The binding site on this TF-B3 domain-containing protein from Erythranthe guttata poses a problem of mixed chemistry. Leucines and aromatic rings lie among acidic and basic side chains, so a binder must cover nonpolar surface without stranding the neighboring charges. The binder here was an antibody Fv.

Target sequence: MQRAAELLARLEQEYNLPSFVKCMLPSNVSQGFWLHLPKKFCTVNLPNEDTPVVLVDELGREHTTSYLLGRNGLSAGWRAFSMKHKLLKGDLLIFLLTEPCKFKVIHFF

Starting Fv: VH: QVQLQESGPGLVKPSETLSLTCTVSGGKVPSLLFLWTWIRQSPGKGLEWIGHIIYGKEVYYNPSLKSRLTISIDTSKTQFSLKLSSVTAADTAIYYCVRLDSFSSNEIWGQGTMVTVSS VL: DIQMTQSPSSLSASVGDRVTITCQASQDVDDYINWYQQKPGKAPKLLIYDTGTKMTGVPSRFSGSGSGTDFTFTISSLQPEDIATYFCQHMTRRSQAFGGGTKVEIK

Predicted starting complex, target first:
Amino acid sequence: MQRAAELLARLEQEYNLPSFVKCMLPSNVSQGFWLHLPKKFCTVNLPNEDTPVVLVDELGREHTTSYLLGRNGLSAGWRAFSMKHKLLKGDLLIFLLTEPCKFKVIHFF
Amino acid sequence: QVQLQESGPGLVKPSETLSLTCTVSGGKVPSLLFLWTWIRQSPGKGLEWIGHIIYGKEVYYNPSLKSRLTISIDTSKTQFSLKLSSVTAADTAIYYCVRLDSFSSNEIWGQGTMVTVSS
Amino acid sequence: DIQMTQSPSSLSASVGDRVTITCQASQDVDDYINWYQQKPGKAPKLLIYDTGTKMTGVPSRFSGSGSGTDFTFTISSLQPEDIATYFCQHMTRRSQAFGGGTKVEIK
Repeated sequence: MQRAAELLARLEQEYNLPSFVKCMLPSNVSQGFWLHLPKKFCTVNLPNEDTPVVLVDELGREHTTSYLLGRNGLSAGWRAFSMKHKLLKGDLLIFLLTEPCKFKVIHFF
Repeated sequence: QVQLQESGPGLVKPSETLSLTCTVSGGKVPSLLFLWTWIRQSPGKGLEWIGHIIYGKEVYYNPSLKSRLTISIDTSKTQFSLKLSSVTAADTAIYYCVRLDSFSSNEIWGQGTMVTVSS
Repeated sequence: DIQMTQSPSSLSASVGDRVTITCQASQDVDDYINWYQQKPGKAPKLLIYDTGTKMTGVPSRFSGSGSGTDFTFTISSLQPEDIATYFCQHMTRRSQAFGGGTKVEIK
């Protein structure tokens, strides 16, 4: 927990990019595979429409997902990302918006 | 253009500590998002992962070397270091530093530096 | 510990031949396999990552496939500039492991 917050603070200082931390819930990684994003973040930083969003993993691999405006979340593609990275309940993810509709995703255990 | 250069003594006596430094030139991208790896290559073992650092702080070591191995990074000097204690002839190899930019999948290797362990 | 068993250790083929190199993992590696080319006197160069995704600029004759524990690297039509040693690598956030390499020569 503390290490994720420290890294986020350093990344925000060095890159000045929009970011947030998300703790994995059962609904994100085992039940339904839906990832709700912070509404304030989405309103400021994502398009005001349904759109593809790319997640870039720790090894630089790209994963396309679907952002749904009406629910402020990732749906299609998120299940595949979660399963490939073996995400578990309680895992922490930092989402760093590096380009329009593209997030660098950093996984903490 | 980013370039990596390994440096250190080419000859190390048995039982002593091997120290190498990898320096980065030509780039201004912060190292926190990079994966920094040491890899060595010898005729007897081929390519061998030594260890790596991710996010500037999380260090993972090859279990076979872990007890003798320290890897560190100084992001202020853009300097990635390796120390391997109690060396033997089995540690004779070409040592490479590698940087992976995980965002762009750009992987850059140094040219390698030969280290010989001999009395 | 994941061990990568690569075969063959060397091969000779004619220009235009199809070349296949295999890697077998000691346990399921979930498609985290990379393939490298190393020419004499040079550092290895990443050609393929995540089993089958080619790096920018890699010729179409190179390909990778596989799943679970069994992975293959193929050169569909060997060219003179493909003389090199090829390595597989398992790479995750926590560890990396290399195959023993395959030296490819032209007859």

All structures and all gains or losses in binding were computed, and none was checked by experiment. Residues are numbered sequentially along each chain, not by an antibody scheme, and the binder's are marked heavy or light. Each variant was built on and compared with the baseline, the best design up to that point.

## Variant 1

Heavy Ile54Ala + Ser105Val underperformed the starting design in silico. Heavy Ile54 in CDR-H2 had only grazed target Glu58, while heavy Ser105 in CDR-H3 had hydrogen-bonded to the backbone of target Gly60. Valine lacks the hydroxyl for that bond, but the variant could not be placed reliably, and neither mutation could be blamed alone.

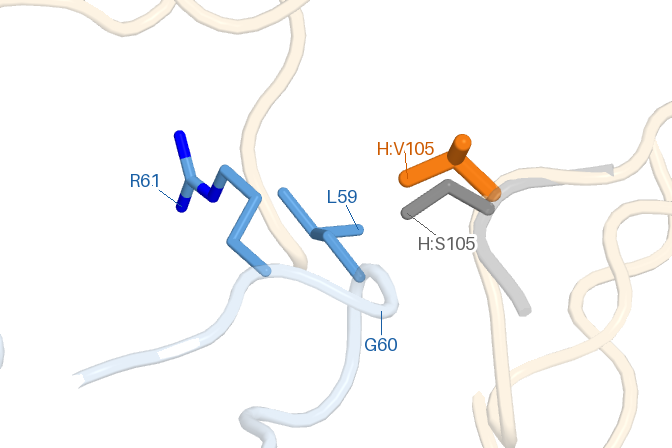
Heavy Ser105Val beside target Leu59, Gly60 and Arg61, with the old side chain gray, the new one orange and target residues blue. Throughout, dashed lines are the polar contacts of just the one model drawn; the text goes by what most predictions agree on, which may be fewer bonds.

## Variant 2

Heavy Lys57Glu + Ser102Phe + light Asp30Trp was predicted to weaken binding. Heavy Lys57 had formed a salt bridge with target Glu6, and heavy Ser102 had hydrogen-bonded to target Lys104 and the Glu58 backbone. Light Asp30 had merely brushed target Lys84 and Lys86. Charge reversal and the lost hydroxyl were plausible costs, though the new geometry remained uncertain.

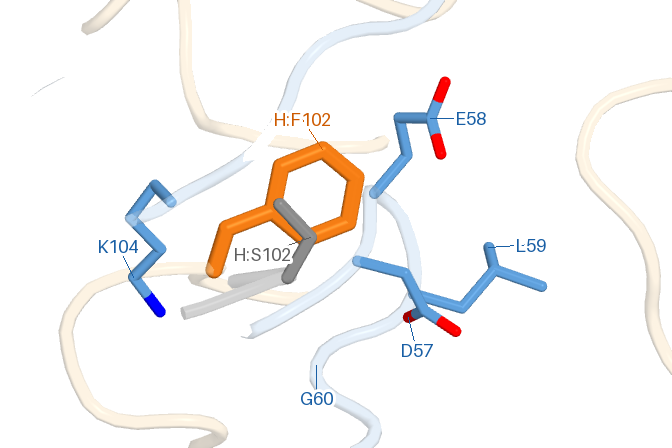
Heavy Ser102Phe with target Glu58, Gly60 and Lys104.

## Variant 3

Heavy Leu33Val was inferior by the score. This CDR-H1 leucine had rested on a nonpolar patch of target Leu11, Tyr15 and Ile106. No dependable pose emerged, but the shorter valine probably could not fill that space.

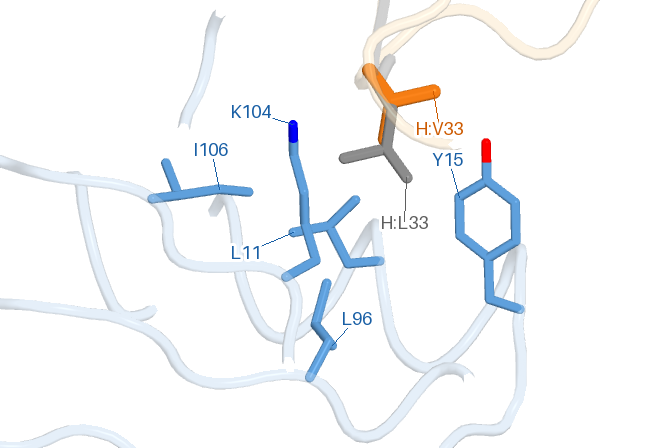
Heavy Leu33Val facing target Leu11, Tyr15 and Ile106.

## Variant 4

With heavy Ile54Asn + light Met91Gly + Arg93Ser, the Fv underperformed in silico. In CDR-L3, light Met91 had covered target Leu59, while light Arg93 had paired with target Glu58, touched Phe109 and hydrogen-bonded to the His107 backbone. Truncating both likely mattered more than changing the peripheral heavy Ile54, although no trustworthy pose showed this.

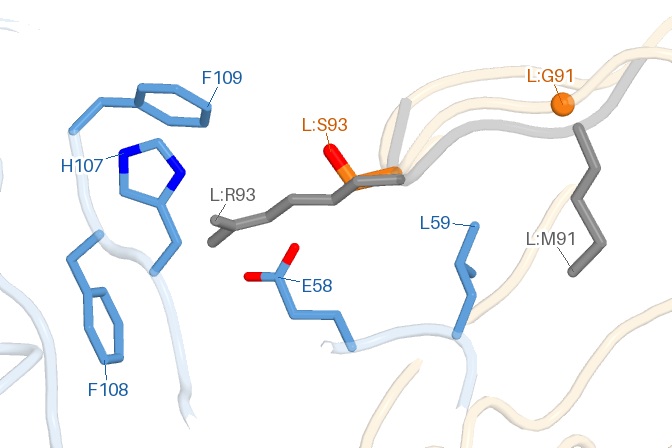
Light Arg93Ser + Met91Gly, overlaid on the baseline pose, near target Glu58, Leu59 and His107.

## Variant 5

Heavy Ser105Gly was predicted to strengthen binding and replaced the starting design as the baseline. The serine's hydrogen bond to the target Gly60 backbone gave way to a faint touch, so contacts did not explain the gain. A smaller residue may have let CDR-H3 settle more comfortably.

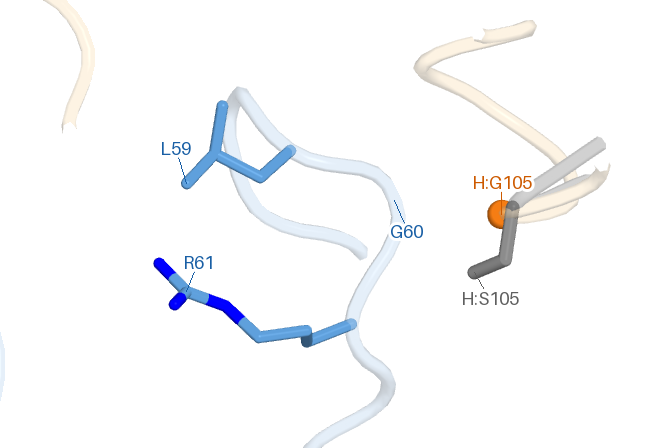
Heavy Ser105Gly near target Leu59, Gly60 and Arg61.

## Variant 6

Heavy Phe103Tyr left predicted binding about unchanged and was not kept. The CDR-H3 phenylalanine had lain against target Val56, Thr98 and Lys102. Tyrosine contacted target Thr98 and Glu99 and hydrogen-bonded to the latter, apparently an even trade of packing for polar contact. Light Tyr32 also gained a hydrogen bond to target His85.

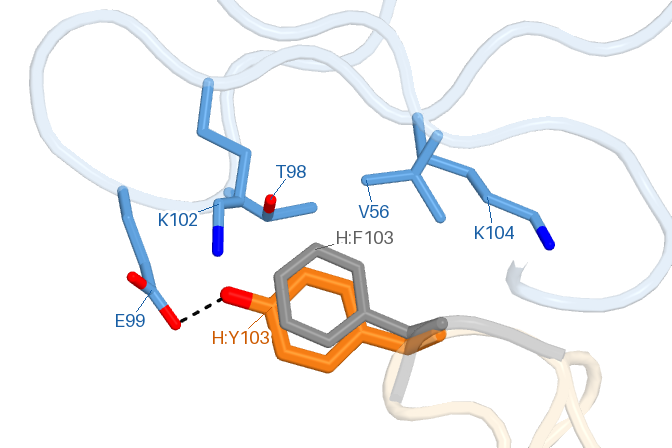
Heavy Phe103Tyr among target Val56, Thr98, Glu99 and Lys102.

## Variant 7

By the score, heavy Gly105Ala was roughly level with the baseline, so glycine stayed. Both residues only skimmed target Gly60, and heavy Leu32 picked up contact with target Glu14. The tolerance of alanine suggested that small size mattered more here than glycine's flexibility.

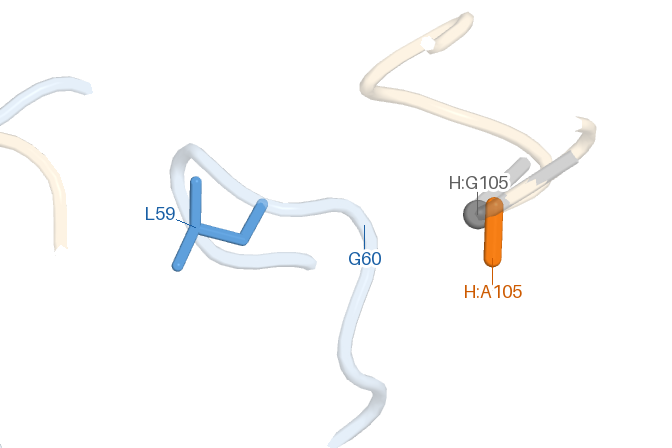
Heavy Gly105Ala next to target Leu59 and Gly60.

## Variant 8

Heavy Leu33Trp + Ser102Tyr + light Arg93Phe was predicted to weaken binding greatly. Heavy Leu33 had contacted target Leu11, Tyr15 and Lys104, and heavy Ser102 had sat against target Leu59, hydrogen-bonding to Gly60 and Lys104. Phenylalanine could not reproduce light Arg93's bonds to target Glu58 and His107. The large rings may have added crowding to those polar losses, but the complex could not be modelled with confidence.

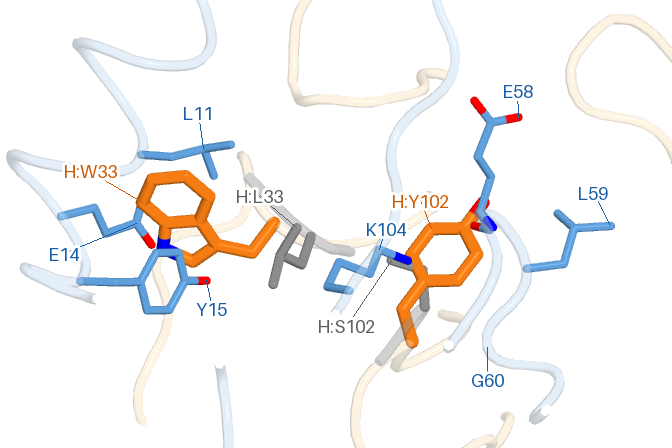
Heavy Ser102Tyr + Leu33Trp, overlaid on the baseline pose, with target Tyr15, Glu58 and Lys104.

## Variant 9

Heavy Leu100Ile + light Asp50Ser proved inferior by the score. Heavy Leu100 in CDR-H3 had pressed against target Leu59, and light Asp50 in CDR-L2 had formed a salt bridge with target Arg61. Either altered branching or lost charge could have been responsible, and the pose was too uncertain to tell.

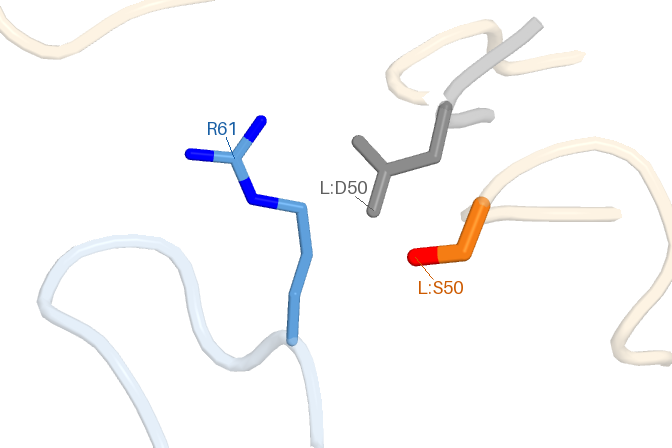
Light Asp50Ser opposite target Arg61.

## Variant 10

Heavy Tyr55Trp + light Asp30Gln + Asp50Glu underperformed in silico. Heavy Tyr55 in CDR-H2 had suited the site's mixed chemistry, contacting target Leu7 and Ile106 while hydrogen-bonding to Glu58. Light Asp30 had scarcely reached target Lys84. A bulkier ring, or a longer acid facing target Arg61, may have fitted poorly, though no reliable placement was found.

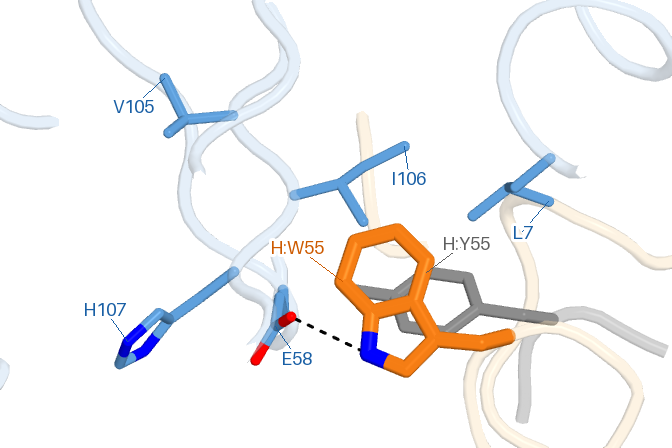
Heavy Tyr55Trp with target Leu7, Glu58 and Ile106.

## Variant 11

Light Tyr32Phe + Arg94Tyr outperformed the baseline in silico, and both mutations were kept. In CDR-L1, light Phe32 retained contact with target Arg61 and Lys84 and added His85. In CDR-L3, light Tyr94 met target Phe109 as arginine had, perhaps benefiting from ring-on-ring packing. Their contributions were not separated. Elsewhere, heavy Leu32 reached target Glu14, heavy Lys57 touched target Arg10, and heavy Lys77 brought a potentially repulsive charge near that arginine.

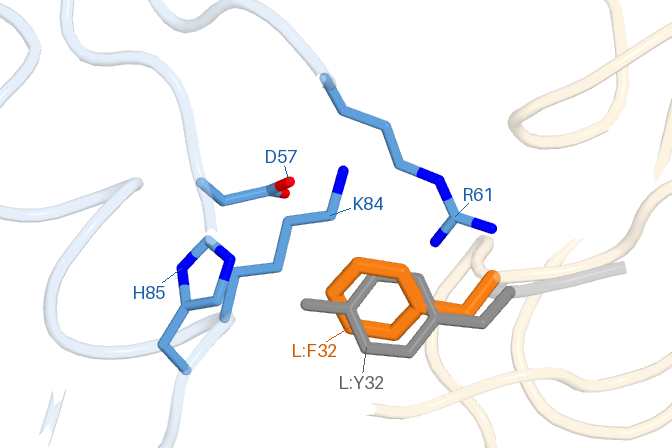
Light Tyr32Phe beside target Arg61, Lys84 and His85.

## Variant 12

Light Asp30Ser was superior by the score and became the baseline. Either residue made only glancing contact with target Lys84, leaving the gain unexplained locally. The wider interface shifted: heavy Phe103 gained packing against target Val56, Glu99 and Lys102, and heavy Lys77 no longer sat close to target Arg10. In exchange, heavy Leu33 lost target Leu11, and light Phe32 lost target Arg61.

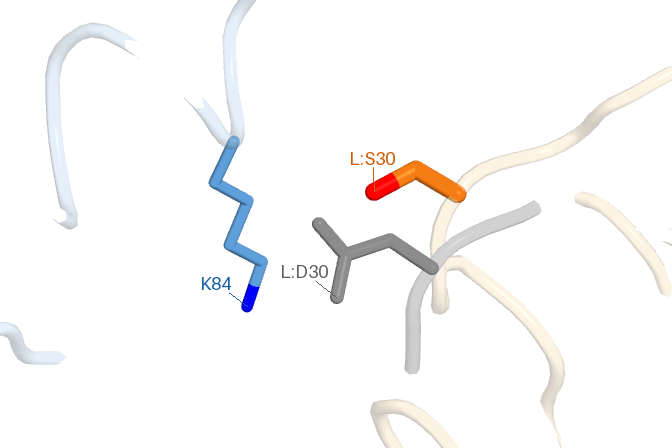
Light Asp30Ser near target Lys84.

## Variant 13

Heavy Ser102Thr was predicted to strengthen binding and was carried forward. Threonine preserved serine's packing against target Leu59 and its hydrogen bonds to Lys104 and the Gly60 backbone, while adding packing against Glu58. The extra methyl probably filled a small gap without sacrificing the hydroxyl, a far subtler change than the aromatics tried here.

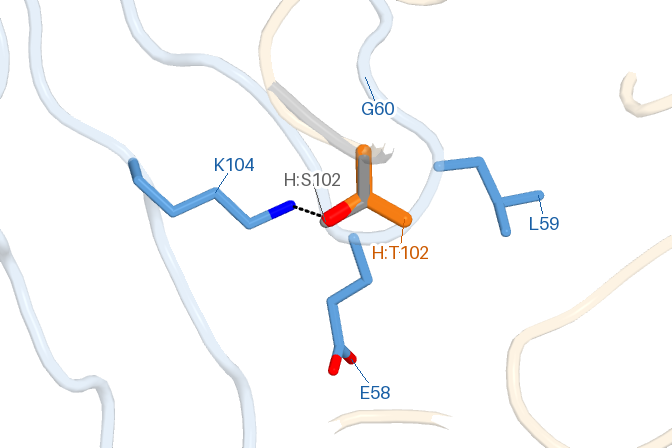
Heavy Ser102Thr among target Glu58, Leu59, Gly60 and Lys104.

## Variant 14

Heavy Leu32Ile + Leu33Phe + Phe103Leu outperformed the baseline in silico and took its place. Heavy Ile32 still touched target Arg10 and Leu11, but traded Glu14 packing and backbone hydrogen bonds to Glu14 and Tyr15 for packing against Tyr15. Heavy Phe33 kept target Tyr15 and Lys104 and added Leu11 and Leu96. Heavy Leu103 gave up target Val56, Thr98, Glu99 and Lys102, retaining only Lys104. The light Asp28 backbone gained a hydrogen bond to target Lys86. Fuller coverage of the nonpolar patch may have outweighed the losses, but none of these mutations was tested alone.

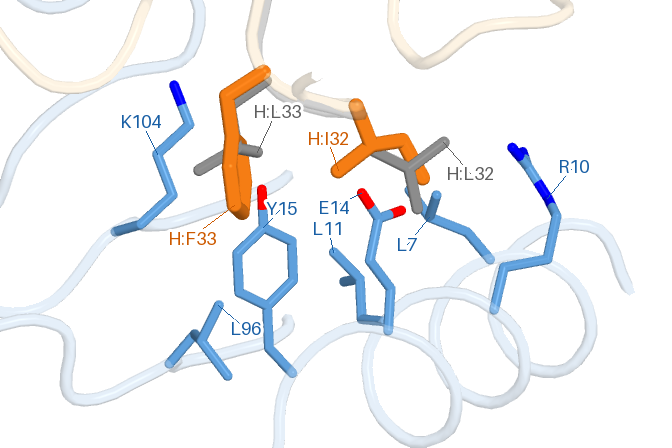
Heavy Leu32Ile + Leu33Phe facing target Arg10, Leu11, Tyr15 and Leu96.

## Variant 15

Heavy Ile32Glu + Leu100Asn was predicted to weaken binding and was dropped. Heavy Glu32 stayed against target Leu11 and Tyr15, gaining a salt bridge to Arg10 and a backbone hydrogen bond to Tyr15. However, heavy Asn100 lost the leucine's hold on target Leu59, and heavy Tyr55 lost its hydrogen bond to target Glu58. The new ion pair apparently could not compensate.

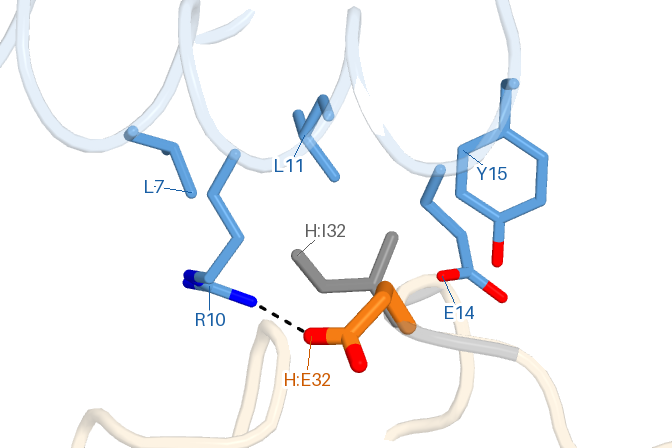
Heavy Ile32Glu with target Arg10, Leu11 and Tyr15.

## The resulting design

Variant 14 was the best overall, far superior to the start by the score, and its interface was modelled with confidence. It carried heavy Leu32Ile + Leu33Phe + Ser102Thr + Phe103Leu + Ser105Gly and light Asp30Ser + Tyr32Phe + Arg94Tyr.

Final Fv: VH: QVQLQESGPGLVKPSETLSLTCTVSGGKVPSIFFLWTWIRQSPGKGLEWIGHIIYGKEVYYNPSLKSRLTISIDTSKTQFSLKLSSVTAADTAIYYCVRLDTLSGNEIWGQGTMVTVSS VL: DIQMTQSPSSLSASVGDRVTITCQASQDVSDFINWYQQKPGKAPKLLIYDTGTKMTGVPSRFSGSGSGTDFTFTISSLQPEDIATYFCQHMTRYSQAFGGGTKVEIK

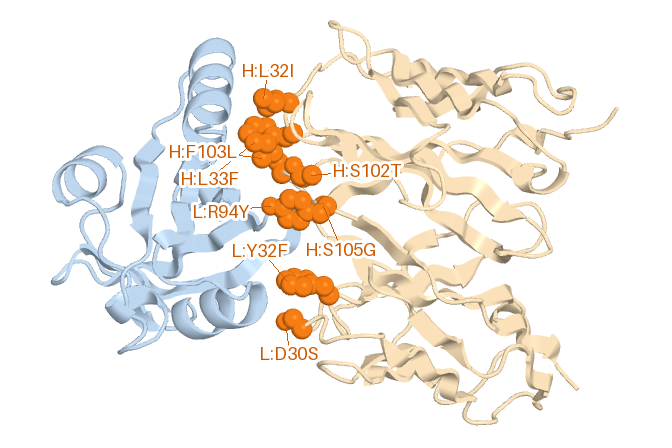
The final complex, with the target pale blue, the binder pale orange and side chains that differ from the start as orange spheres.

The predictions favored hydrophobic residues at heavy 32 and 33 over target Leu11 and Tyr15, and a small hydroxyl residue, preferably threonine, at heavy 102 beside target Lys104. Glycine or alanine suited heavy 105, serine suited light 30, and heavy 103 tolerated some variety. Aromatics at light 32 and 94, favored as a pair, met target His85 and Phe109.

Every baseline kept heavy Leu100 and light Met91 for nonpolar cover of target Leu59, heavy Tyr55 and light Arg93 as polar partners for target Glu58, and an acid at light 50 near target Arg61 or Lys84. The predictions argued against shortening heavy 33 to valine. Less certainly, because the mutations came in combinations, they also disfavored aromatics at heavy 102, tryptophan at heavy 33 or 55, removing the charge at light 50 or 93, and uncovering target Leu59.